User: The target is a DUF3969 domain-containing protein from Bacillaceae.

Target sequence: MDQLLLNATSKEELEKILLLNVVGLIEGINENSITIEEAEKVLFSPYIMKLVDSMGISKEVLEVIHLGTELEDVESLIPEKLPESLIEIKEKSINLLEKRKEHKFQDKVIKKY

Starting minibinder: MIEKVKKEVLKAKENKDLSSKEDIEYRHILRSIYKNTDDEEVKKLARELFELVLEIWSDIINQ

The predicted pose of the binder on its target:
Amino acid sequence: MDQLLLNATSKEELEKILLLNVVGLIEGINENSITIEEAEKVLFSPYIMKLVDSMGISKEVLEVIHLGTELEDVESLIPEKLPESLIEIKEKSINLLEKRKEHKFQDKVIKKY
Amino acid sequence: MIEKVKKEVLKAKENKDLSSKEDIEYRHILRSIYKNTDDEEVKKLARELFELVLEIWSDIINQ
């Protein structure tokens, strides 16, 4: 079976791909279309934090992923604050994307692996 | 278990010092305690300490 690769050719492209995925995951959670557990498998885990940190992404982008790792705990212990957490992560992510608006993707991001 | 985590979280607050690894670890321990106890005082303390960990981390990253 063929696999697809999300290809980043620079730190800036990687950051934009990560931020777009954060926003998508947050909206999926908001709409009850995915679970927080599924979002952890995609992006919001210490494994991913270590991986992208080793690639030199900015602390601001790493922090957004870190905030995502809080969601399972917020849902379990203080679920009434979950909407607030989701809003915070989304707003920070969109702000970081806005700052990177001039860093255009150079080519197709999805490639066959 | 909760008294040890309480001591460590209060120390982290006093020192304004909490690593990313410690933040994640404390949150997971507190969640585990919350889910596995029938003692309402322990549940209340676990929630309070969890909120404190969130505040400590938020303060660190927003400096």

All structures and outcomes here are computed predictions, not measurements.

Up, down, or flat: predicted binding after the binder changes S20P, Y26F, W57Y and I60L?

Advisor: Down. In the starting binder, S20 on helix 2 hydrogen-bonds to target H66, while W57 on helix 3 rests against H66 and hydrogen-bonds to target E63. Binder Y26 and I60 make no steady contact. The mutant cannot be placed reliably on the target, and no single change can be blamed. The starting design remains the baseline.

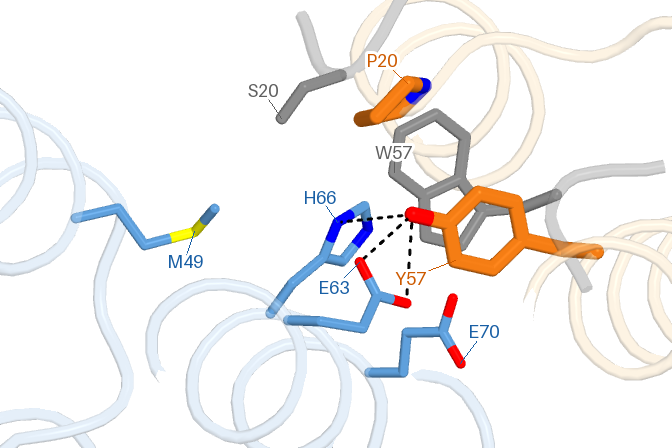
W57Y and S20P near target M49, E63, H66 and E70, with old side chains gray, new ones orange and target residues blue. These views use one predicted model apiece and draw its polar contacts as dashes; the text goes by what most predictions agree on, which may be fewer bonds.

User: How would D23S alter the binder's engagement with the target?

Advisor: It is predicted to strengthen engagement. On helix 2, D23 hydrogen-bonds to target H66 but sits near the negative charge of target E70. Serine only grazes H66, so relief of repulsion probably outweighs the lost bond. Binder I24 also gains contact with H66, and binder W57 switches its hydrogen bond from target E63 to H66. D23S joins the baseline.

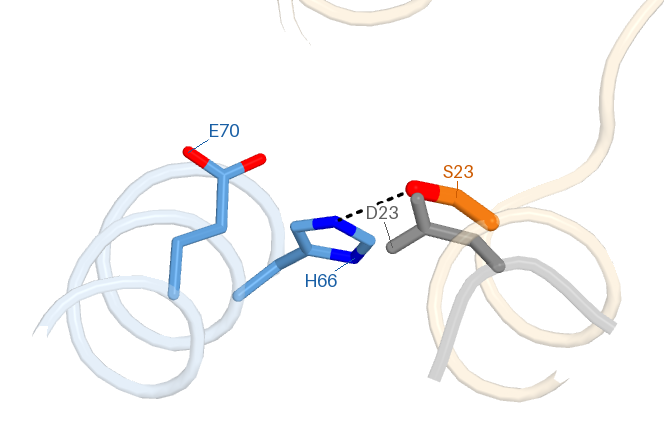
D23S beside target H66 and E70.

User: True or false: the Y34W mutant is predicted to bind less tightly than the baseline.

Advisor: False; predicted binding is roughly equal. Either ring at this helix 2 position lies against target L77, and the larger one finds no new partner. The baseline keeps Y34.

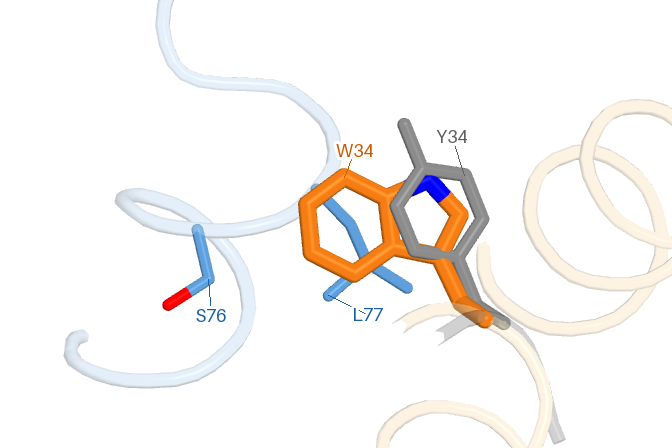
Y34W with target S76 and L77.

User: Up, down, or flat: modelled binding after W57N?

Advisor: Down sharply. Tryptophan both leans on target H66 and hydrogen-bonds to it. Asparagine bonds to target E70 instead, and binder S20 loses its own bond to H66. A small polar group seems a poor substitute for a ring covering the histidine, so W57 stays.

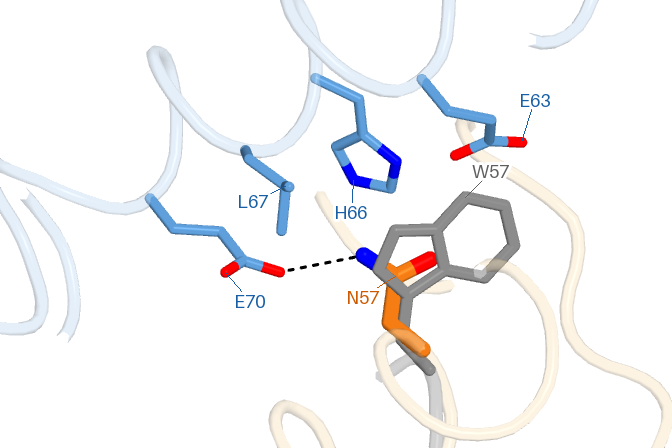
W57N among target E63, H66, L67 and E70.

User: What would R31K do to engagement?

Advisor: It strengthens the predicted engagement. On helix 2, both side chains form salt bridges with target E72 and D73 and touch L77, but lysine lies along D73 where arginine lies along E72. That small shift does not clearly explain the gain. R31K is carried forward.

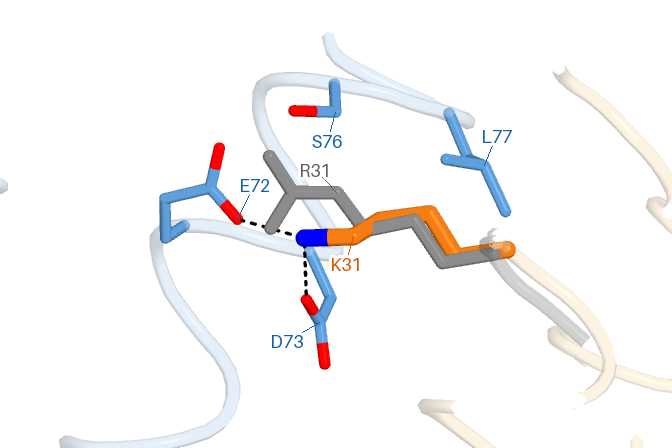
R31K facing target E72, D73, S76 and L77.

User: True or false: W57Y alone is expected to loosen binding relative to the baseline.

Advisor: False; the mutant is predicted to bind more tightly. Tyrosine gives up the hydrogen bond to target H66 but still rests against it, and also reaches target L67. Keeping a ring while adding a hydrophobic contact plausibly explains why it helps where asparagine hurts. W57Y enters the baseline, showing that a losing group of changes can include one that is useful in another setting.

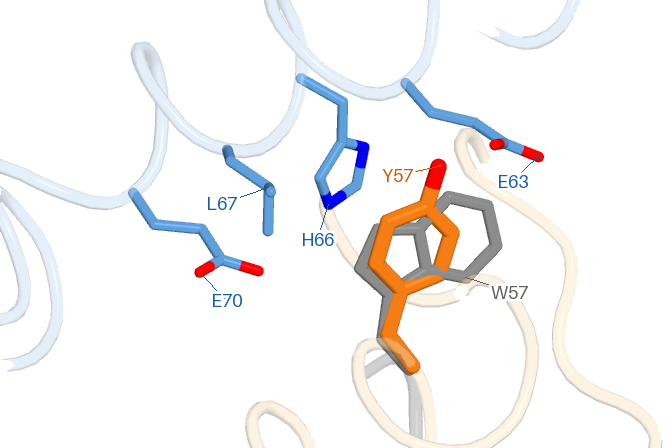
W57Y near target E63, H66, L67 and E70.

User: Up, down, or flat: computed binding after I61N?

Advisor: Down. On helix 3, I61 nestles against target E63, L67 and K92, whereas asparagine touches only E63. Binder Y57 also loses L67, and binder S58 loses its hydrogen bond to target E88. New contacts from binder I24 to target P46 and binder K31 to target D73 apparently cannot compensate. I61 stays.

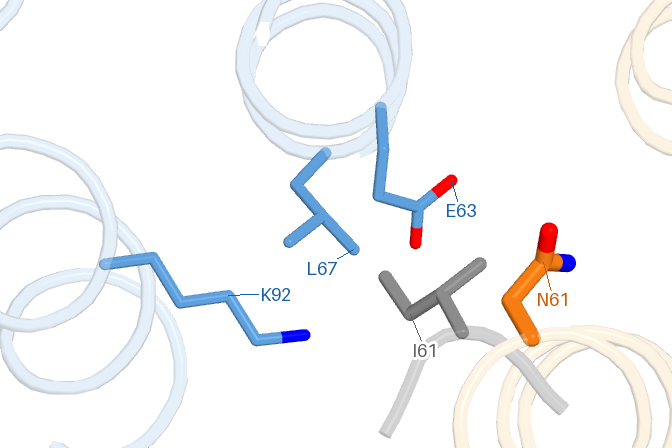
I61N beside target E63, L67 and K92.

User: How would R27H affect engagement?

Advisor: It is predicted to weaken it. From helix 2, R27 hydrogen-bonds to target H66 and T69 and forms salt bridges with target E70 and D73. Histidine, shorter and mostly neutral, retains only E70, through contact and a hydrogen bond. Binder L54 also loses E70. Despite gains elsewhere, including a bond from binder Y57 to H66, this acidic patch seems to need arginine's reach and charge. The baseline is unchanged.

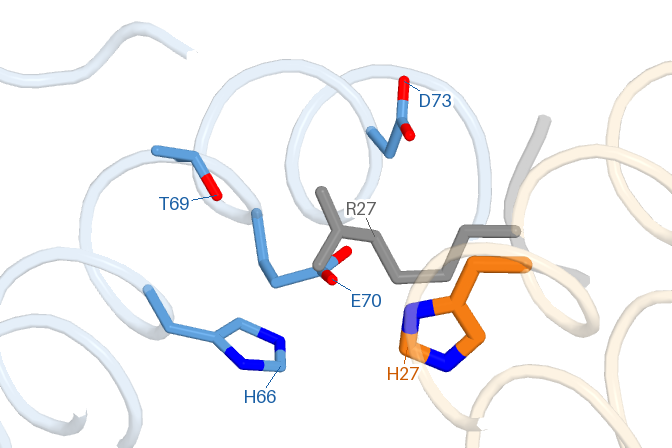
R27H with target H66, T69, E70 and D73.

User: True or false: the S20M mutant has weaker predicted binding than the baseline.

Advisor: True, and by a wide margin. Methionine touches target L62, E63 and H66 but cannot reproduce serine's hydrogen bond to H66. Either the lost bond or the added bulk could be responsible, and S20 is retained.

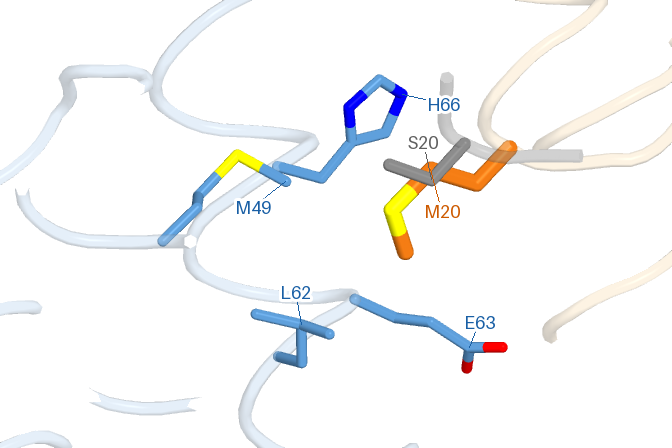
S20M near target M49, L62, E63 and H66.

User: Up, down, or flat: predicted binding after I61Y?

Advisor: Far down. Tyrosine keeps target E63 and K92 but loses L67. Binder Y57 also leaves L67, gaining a hydrogen bond to E63, and the bond from binder S58 to target E88 disappears. The bulky ring may unsettle its neighbors, and the change is dropped.

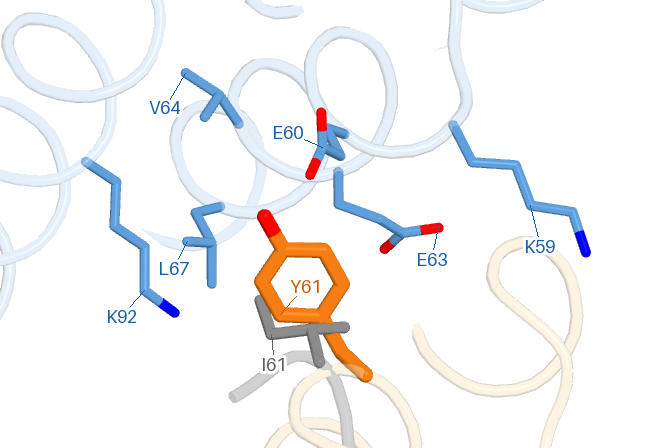
I61Y amid target residues including E63, V64, L67 and K92.

User: How would E51F alter the binder's hold on the target?

Advisor: It greatly weakens the predicted hold. E51 on helix 3 touches target I78, and phenylalanine keeps that contact while adding target K81, so the contacts alone do not explain the drop. An acid may simply suit the neighborhood of that lysine better. E51 stays.

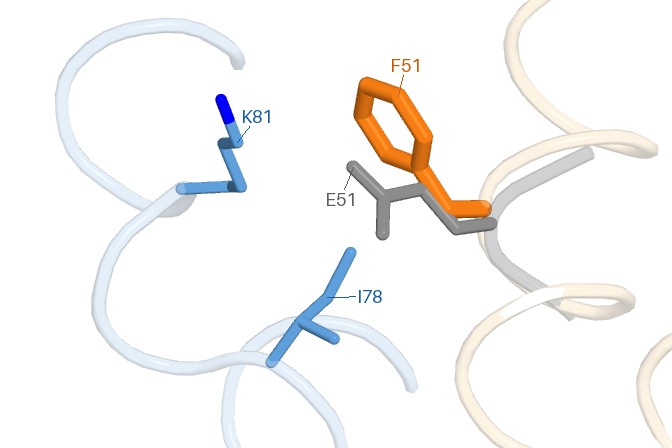
E51F beside target I78 and K81.

User: True or false: the I61A mutant is modelled to bind less tightly than the baseline.

Advisor: True. Alanine still touches target E63, and there is a backbone hydrogen bond with target K92, but isoleucine's packing against L67 and K92 is gone. A methyl group is probably too small to fill this space, so the baseline stands.

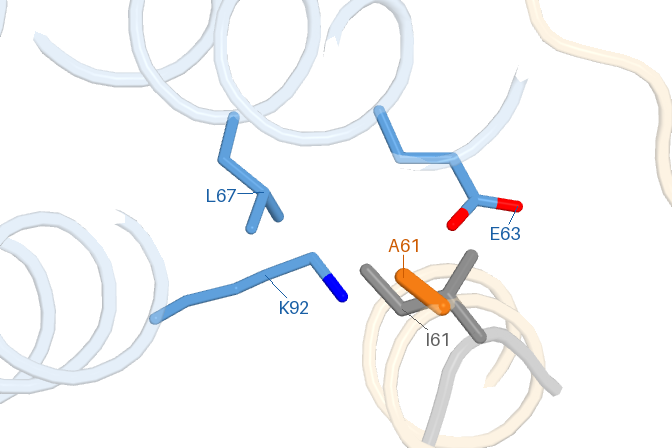
I61A with target E63, L67 and K92.

User: Up, down, or flat: expected binding after I61L?

Advisor: Down steeply. Leucine keeps target E63 and L67 but loses K92. That hardly explains why it fares worse than alanine or asparagine, although the substitutions together suggest that isoleucine's particular shape matters beyond its hydrophobicity. I61 is kept.

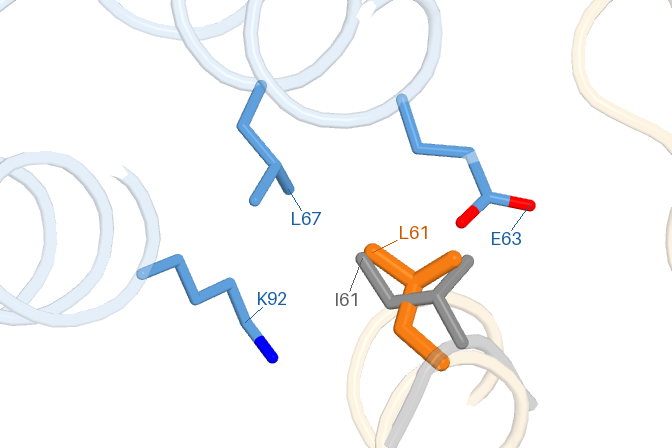
I61L next to target E63, L67 and K92.

User: What would R27L do to engagement with the target?

Advisor: It is predicted to weaken it severely. The mutant has no dependable placement on the target, so its contacts are unknown. Leucine's side chain can form none of arginine's salt bridges or hydrogen bonds, which may be why it does worse than histidine, with its bond to target E70. R27 remains.

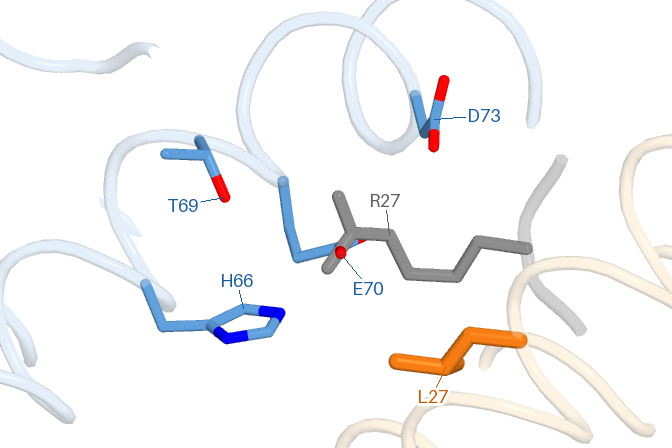
R27L near target H66, T69, E70 and D73.

User: True or false: the S20A mutant is predicted to bind less tightly than the baseline.

Advisor: True, much less tightly. Without the hydroxyl, alanine only brushes target H66, and binder R47 also loses contact with target I78. Since small alanine and large methionine both fare badly, the missing hydrogen bond to H66 is the likely common cause. S20 stays.

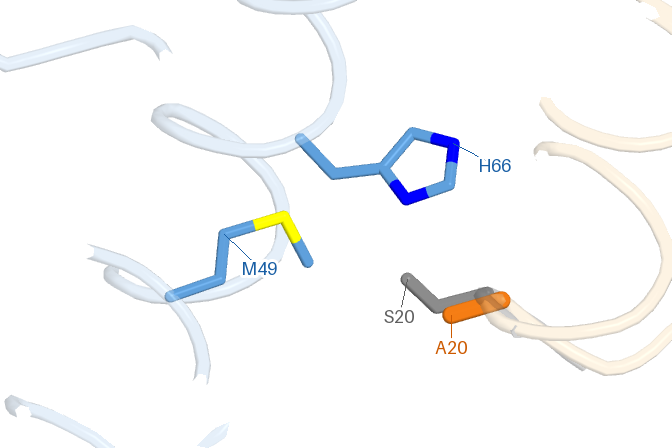
S20A beside target M49 and H66.

User: Up, down, or flat: computed binding after K11E, K31R, K35H and F50L together?

Advisor: Up. Binder position 11, on helix 1, has no stable target contact either way. On helix 2, restored R31 keeps the salt bridges to target E72 and D73, and H35 hydrogen-bonds to target S76, which K35 only skims. On helix 3, L50 keeps phenylalanine's contacts with target D73, L77 and I78 but loses V74. Binder I24, R27 and R47 gain packing against target P46, D73 and L77, respectively.

The new hydrogen bond may help, but no change can be credited alone, and the result does not show that arginine beats lysine at 31. All four are carried forward.

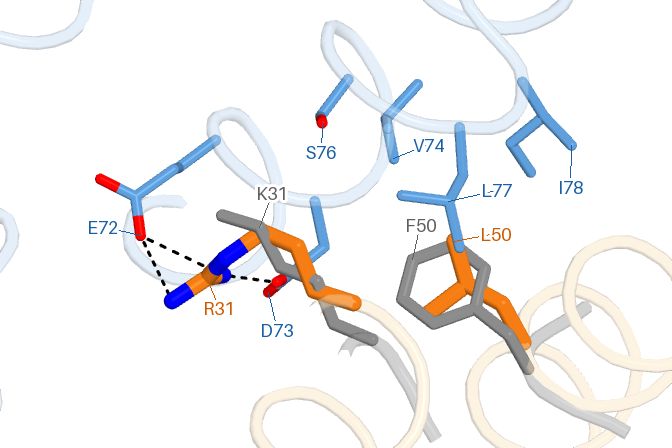
K31R and F50L with target E72, D73, V74, S76, L77 and I78.

User: Which design comes out best, and what does this target want from a binder?

Advisor: That last mutant is best, with far better predicted binding than the start. It carries K11E, D23S, K35H, F50L and W57Y.

Final sequence: MIEKVKKEVLEAKENKDLSSKESIEYRHILRSIYHNTDDEEVKKLARELLELVLEIYSDIINQ

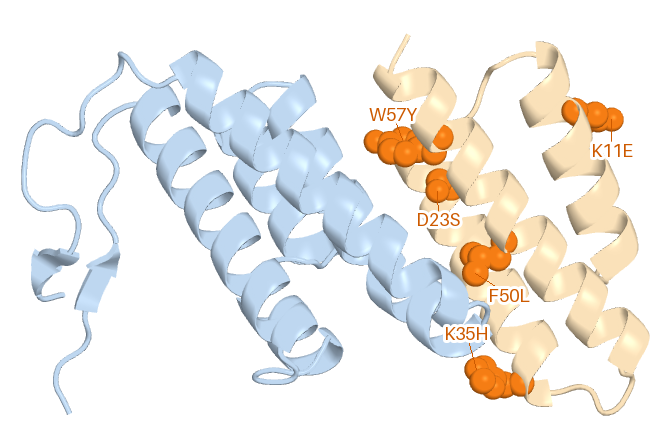
The whole final complex, with the target pale blue, the binder pale orange and side chains that differ from the start as orange spheres.

On binder helix 2, the predictions favor long, positive side chains facing target E70, E72 and D73: arginine at 27, and lysine or arginine at 31, with lysine ahead when compared alone. Around target H66, they favor a hydrogen-bonding serine at binder position 20, neutral serine at 23 and an aromatic ring at 57, preferably tyrosine, which also reaches target L67. At binder position 61, isoleucine beats every alternative tried.

In the final model, binder Y34, R47, L50 and E51 cover the hydrophobic target pair L77 and I78, with R47 and E51 also forming salt bridges to target E80 and K81, respectively. Binder I24 lies against target P46 and M49, and binder H35 bonds to target S76, though neither is tested alone.

The predictions argue against aspartate at binder position 23, losing the hydroxyl at 20, shorter uncharged residues at 27, phenylalanine at 51, a small polar residue at 57, and even a swap as mild as leucine at 61.